# Interface substitutions in a minibinder against a phage tail protein

The target was a phage tail protein with the sequence: MKLKRSYLLHFIDATFGGTGTPKWFLLGKDIEDMSVELNPDTSTVKNILDETSVNDNGYEPSMDADPYYANPDDAIYENLRNIAMNRLTGDDCKTQILEVLIEGDSEATHKAWTEDVIVKPQSYGGSQGGINIPFNVAFAGNRVEGTVTLANKVPTFKAASSTASQTGK

The starting minibinder had the sequence: SPDPNESQEERKERLQRELNRAIPRIIRMNNRGMPEAAKRLNLDAIQAARDEGDPQMARILLTVLGTIIGEEDFSEAEKARVRYLRQ

Modelled complex:
Amino acid sequence: MKLKRSYLLHFIDATFGGTGTPKWFLLGKDIEDMSVELNPDTSTVKNILDETSVNDNGYEPSMDADPYYANPDDAIYENLRNIAMNRLTGDDCKTQILEVLIEGDSEATHKAWTEDVIVKPQSYGGSQGGINIPFNVAFAGNRVEGTVTLANKVPTFKAASSTASQTGK
Amino acid sequence: SPDPNESQEERKERLQRELNRAIPRIIRMNNRGMPEAAKRLNLDAIQAARDEGDPQMARILLTVLGTIIGEEDFSEAEKARVRYLRQ
């Protein structure tokens, strides 16, 4: 019996929406272990009769990219640096993530998801060899399932229902 | 180094761990300015997965080779090796 295996890649749109076409930057270059924490959210409430119930409020997913040793040649560098050094908030921190699941059943086409994310630098400071700008990725919804083709280091995402009948990305 | 008294099951588990760790190492080497070493490790890992009869891992590593390393600048000898490894 052979066990199936998989590998997960995470890309951030380094343009932060600024060009209309995503520029996918692969996360984790300086990280040995990176995972999405799903942070399940349940609540317990009591009514006026002291009766307990448990509600499922879903998940609050996030991922830490720590460390990120800043490299001016990285596509994400200028926008990430600008967010950190100017303490930007709101829409200026919004972008998309692309998650690619490689299961070894194809070399050409892989399951993938896009989702809106909020990118928040956690600190910035000097280290030997440059600036370290660790950041958090908070998953903000509008998750779309689809597939990706990976050619010439460029992922191309196609939604499973890539039609105008769906809301935008 | 492998233990010469290692069982076949222990050997498979060790090689599996080594192959599972190869992908992050390839990515890290490539991003730290060692792309030729990353390419060599990637190709050697594909060969090792084939030698162990693990075609799923070989295909995952071939995907990493094309996606992370990129094959556009491979020499003709490297292209021939990749064609062999895909068989």

All structures and binding effects described here, however plausible, were computed rather than measured.

## Helices 1 and 3

The first candidate combined N31S in helix 1, where asparagine had rested against target K29, with M57S in helix 3, where methionine had lain against target R5. This form was predicted to grip the target more tightly than the starting design and became the incumbent, the design on which further substitutions were made. S31 kept the K29 contact, while S57 formed a hydrogen bond to R5, as did binder Q56. Polar partners may have suited that arginine, although neither substitution was tested alone.

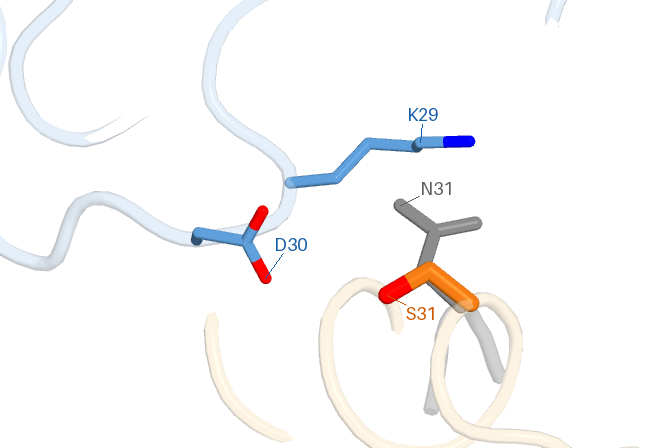
N31S beside target K29 and D30, with the old side chain in gray, the new one in orange and target residues in blue. These views use one predicted model apiece and draw its polar contacts as dashes; the text follows the consensus of the predictions, so the two can differ.

The next candidate paired L15N in helix 1 with T67H in helix 3. L15 had only grazed target R5, and T67 had packed against target L150. The predicted outcome was a decline in binding. N15 held no steady contact, while H67 kept L150 and hydrogen-bonded to the target backbone at E107, L150, A151 and K153. These bonds may not have offset contacts lost by binder Q56, I60 and L62, but either substitution could have been responsible.

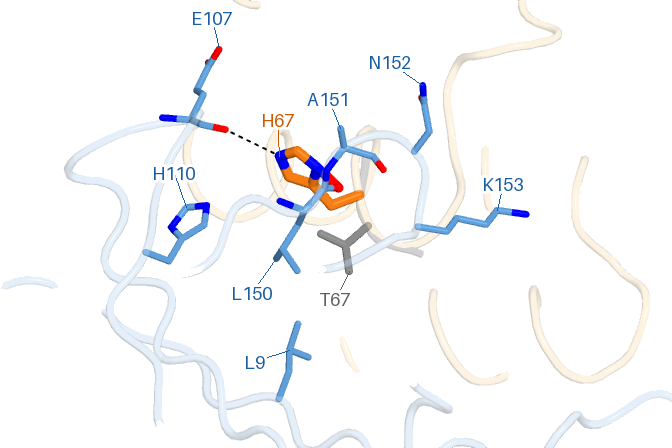
T67H among target E107, H110 and L150 to K153.

I23M replaced a helix 1 isoleucine that had leaned on target Y7. With this substitution, the modelled complex was weaker. Methionine still reached Y7, but binder Q16 and Q56 lost some of their interactions with target R5. The more rigid, branched isoleucine may have seated the helix better against the aromatic ring.

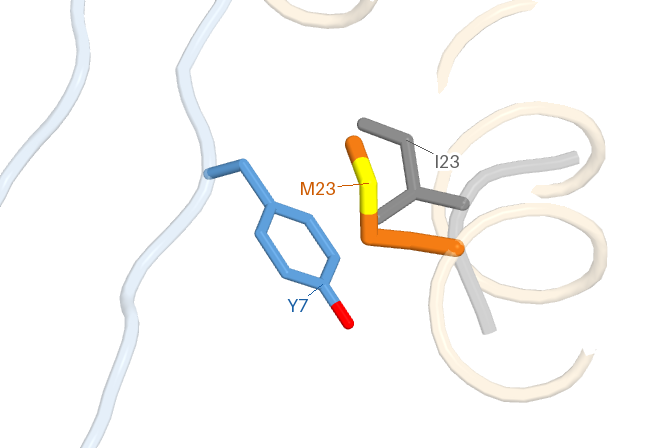
I23M next to target Y7.

I68D in helix 3 was combined with R86N in helix 4. I68 had lightly brushed target L26 and K153, whereas R86 had formed a salt bridge with target E107. Predicted affinity came out far behind that of the incumbent. The binder could not be placed with confidence, so no new contacts could be assigned. Bringing a carboxylate near a leucine and removing a salt bridge were both plausible costs.

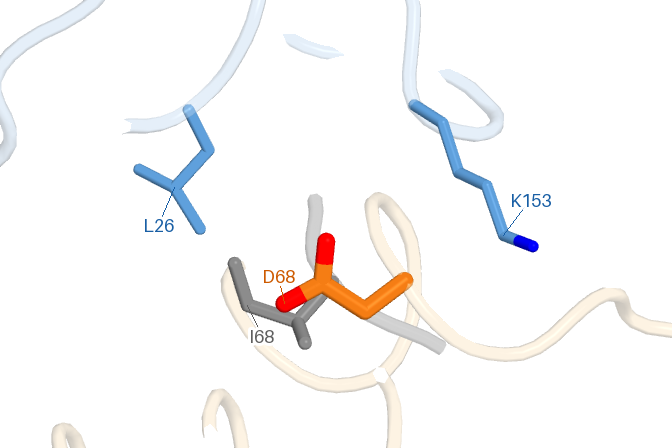
I68D near target L26 and K153, with the variant laid onto the earlier design's pose.

Q56S shortened a helix 3 glutamine that had hydrogen-bonded to target R5 and to the backbone of R5 and E103, while packing against R5 and G104. The variant was predicted to perform far worse than the incumbent, and it yielded no reliable binding pose. Serine was presumably too short to supply either the packing or the network of hydrogen bonds.

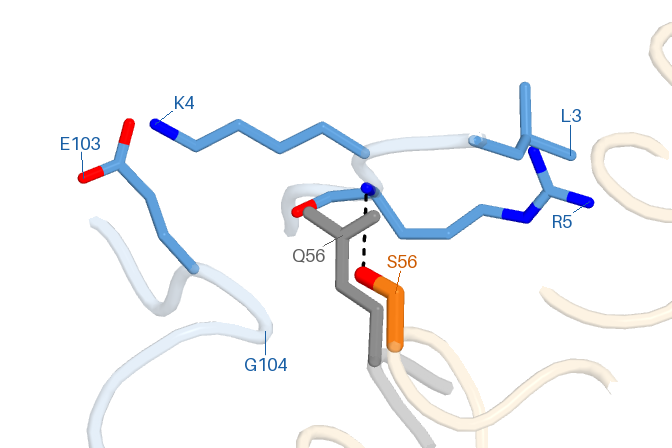
Q56S with target L3, K4, R5, E103 and G104.

T63S removed a methyl group from a helix 3 threonine that had sat against target I102 and H110. Computed affinity sank below that of the incumbent. Serine retained I102 and gained a hydrogen bond to the backbone of target S106, but no longer packed on H110. The nonpolar contact of threonine was apparently worth more than the added bond.

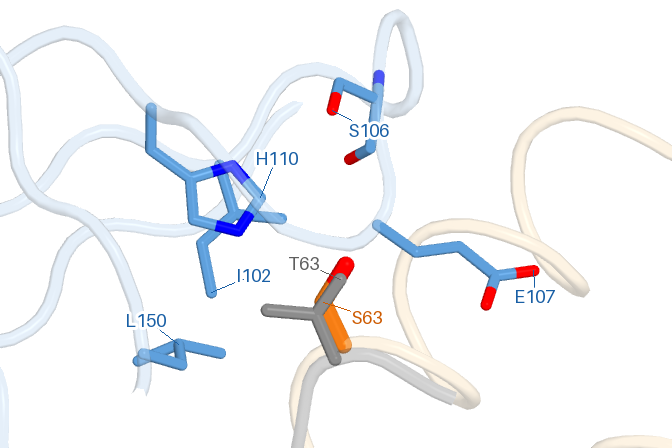
T63S with target I102, S106 and H110.

Q56M put a nonpolar side chain of similar length in place of the glutamine that had bonded to target R5 and E103. This form was predicted to hold the target less tightly. Methionine preserved the packing on target R5 and G104 but made none of the hydrogen bonds. Taken with the larger loss for serine, this suggested that both reach and a polar amide mattered here.

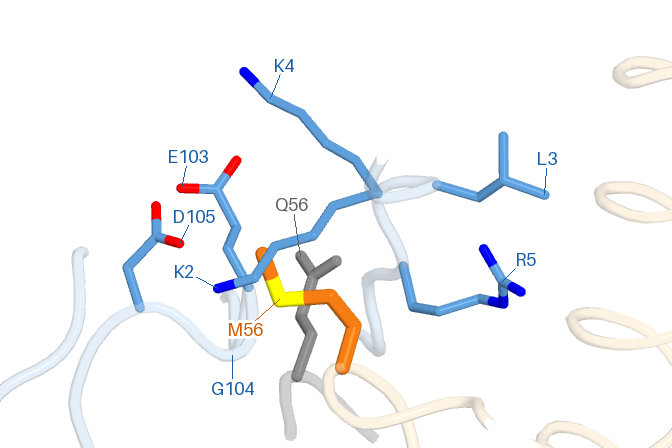
Q56M with target R5, E103 and G104.

Q16N in helix 1 was introduced alongside T67W in helix 3. Q16 had touched target R5 and bonded to the backbone of target S6, while T67 had contacted target L150. The computed result was a decline in binding. N16 bonded to R5 instead, and W67 spread over a largely hydrophobic target patch that included F11, V100, I102, V148 and L150. Meanwhile, binder D54 lost its salt bridge to R5, and binder Q56 its bond to the R5 backbone. The disturbance around R5 may have outweighed the added packing, though it could not be assigned to either substitution.

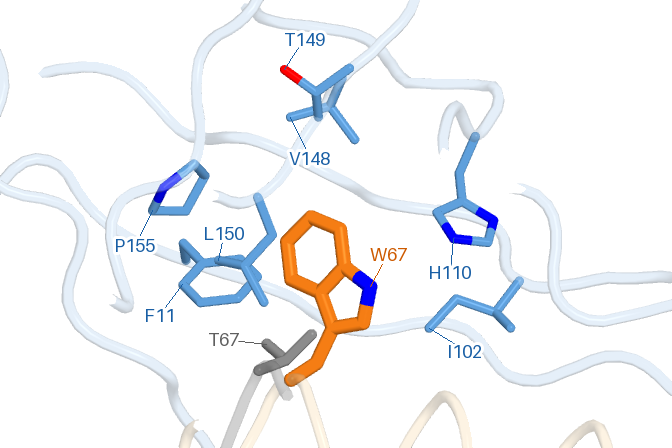
T67W among target F11, I102, H110, V148, L150 and P155.

## Charged positions along helix 1

R28D reversed the charge of an arginine that had formed a salt bridge with target E32. Once it was introduced, the predicted complex was weaker. D28 lay against target K29 and the pose shifted, separating binder Q16 from target R5 and S6, and binder P24 from target Y7. Repulsion from the acidic target residues D30 and E32 may have driven the movement.

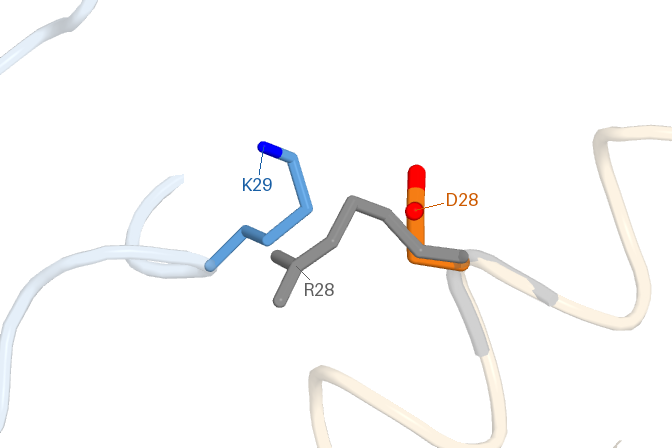
R28D near target K29, with the old binder laid onto the new pose.

K12D reversed the charge of a lysine that had stood close to the similarly charged target K2. Its predicted affinity came out ahead, and it became the incumbent, carrying N31S and M57S forward. D12 packed against target L3 and R5 and formed a salt bridge with R5. Exchanging repulsion for attraction along this basic stretch probably explained the gain, even though binder R11 now lay near R5 and some other contacts were lost.

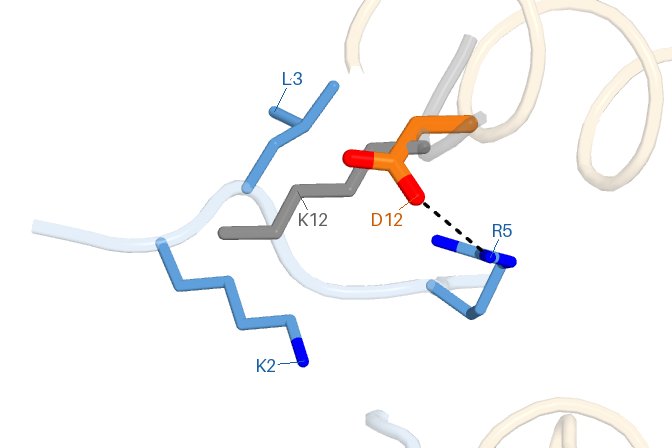
K12D with target K2, L3 and R5.

D12I and L15Y together replaced that aspartate, with its contacts to target L3 and R5, and a leucine that now also rested on R5. The variant performed far worse than the incumbent in the predictions. I12 found no stable partner, Y15 lay against target K2, and the salt bridges from binder positions 12 and 54 to R5 both disappeared. Loss of charge pairing was a likely cause, although the bulkier tyrosine could also have contributed.

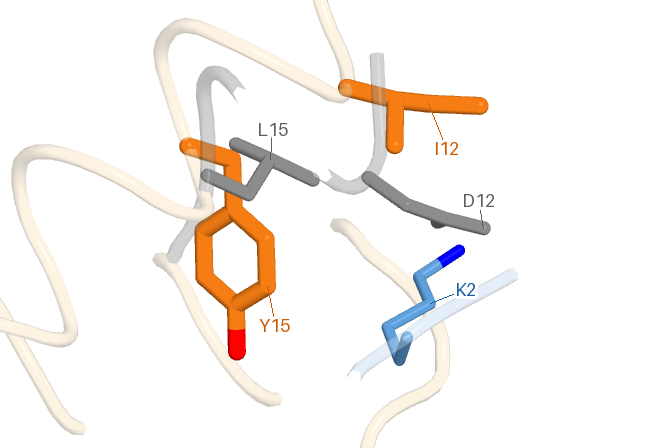
D12I and L15Y near target K2, with the old binder laid onto the new pose.

R32K retained the positive charge of an arginine that had been paired with target D30. Affinity was expected to stay about level with that of the incumbent, which was kept. Lysine made no lasting target contact, suggesting that the salt bridge had contributed little.

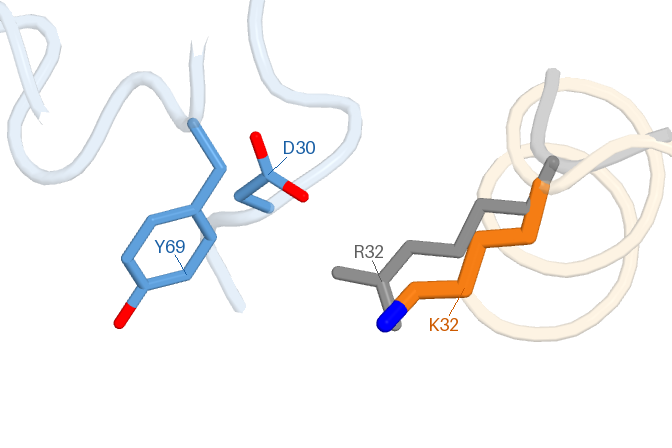
R32K with target D30 and Y69.

R32L removed the charge facing target D30 altogether. This form was predicted to grip about as tightly as the incumbent and was not adopted. Leucine likewise failed to engage the target steadily, while binder R28 took up a salt bridge with D30. Position 32 therefore appeared peripheral to binding.

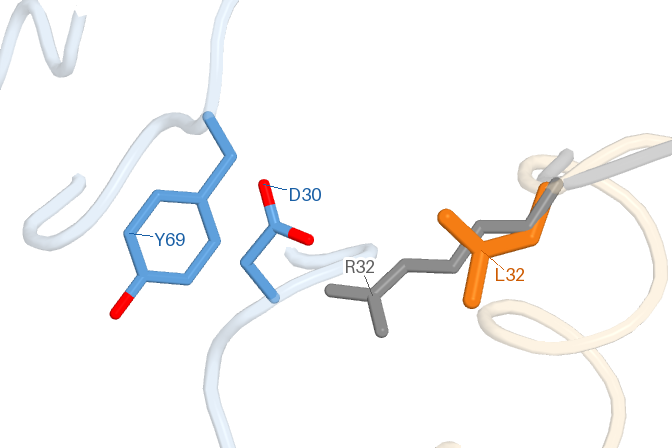
R32L with target D30 and Y69.

R28F placed an aromatic ring where the incumbent's arginine now only skimmed target K29 to E32. The predicted outcome was essentially no change, and arginine was retained. Phenylalanine made only glancing contact with target K29 and D30. A positive charge thus seemed dispensable in this background, consistent with the earlier R28D penalty arising from the added acid.

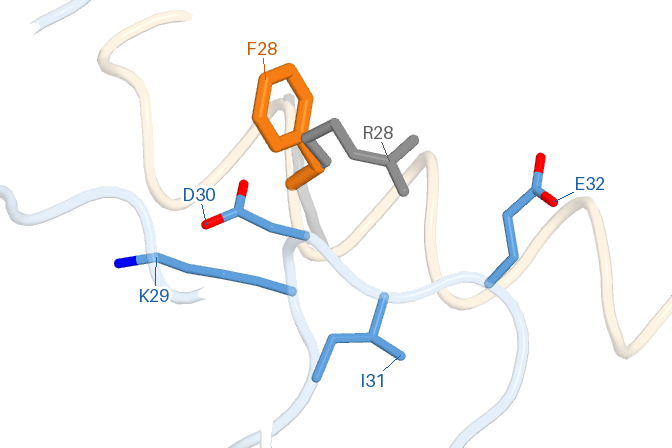
R28F beside target K29, D30, I31 and E32.

## The loop after helix 3

I69F enlarged a loop residue that had made marginal contact with target K153. With this substitution, the modelled complex was far tighter, and the candidate became the incumbent. F69 itself only brushed target N152 and K153, so its own contacts did not explain the gain. Elsewhere, binder R59, L62 and T63 gained packing on target S106, E107 and L150, respectively, while binder D12, T67 and I68 lost some. The ring may have acted indirectly by reseating helix 3.

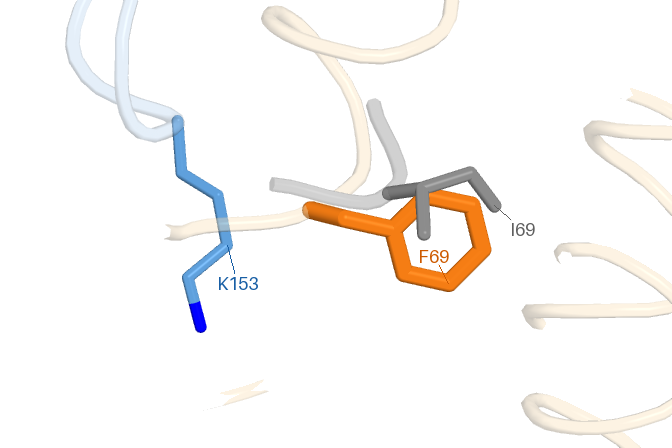
I69F near target K153.

## The assembled interface

The best design overall carried K12D, N31S, M57S and I69F, and was predicted to bind far better than the starting design, with a confidently modelled interface.

Its sequence was: SPDPNESQEERDERLQRELNRAIPRIIRMNSRGMPEAAKRLNLDAIQAARDEGDPQSARILLTVLGTIFGEEDFSEAEKARVRYLRQ

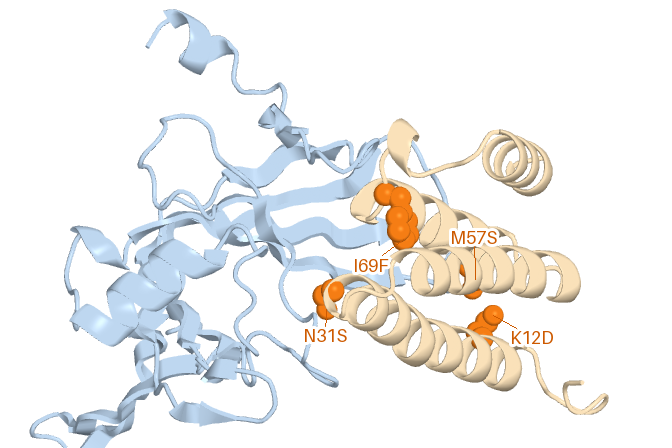
The final complex, with the target in pale blue, the binder in pale orange and side chains that differ from the start as orange spheres.

The predictions favored a binder that surrounded target R5 with acids at positions 12 and 54, aliphatic side chains at 15, 19 and 60, and a glutamine at 56 able to reach the target backbone. Serines at 31 and 57 were favored as a pair. Branched side chains suited the target's strands, with binder I23 on target Y7 and binder T63 on target I102 and H110. Phenylalanine was preferred at 69, in a loop whose E72 and D73 paired with target K153 in the final model, while binder R86 paired with target E107.

Binder positions 28 and 32 tolerated loss of their charge, but the predictions disfavored an acid at 28, lysine at 12, methionine at 23, serine at 63, and either serine or methionine at 56. Large rings at 67, and an acid at 68 combined with loss of R86, also fared poorly, though only in paired substitutions. Overall, the predictions favored complementary charge and well-placed polar groups around target R5 over simply adding contacts elsewhere.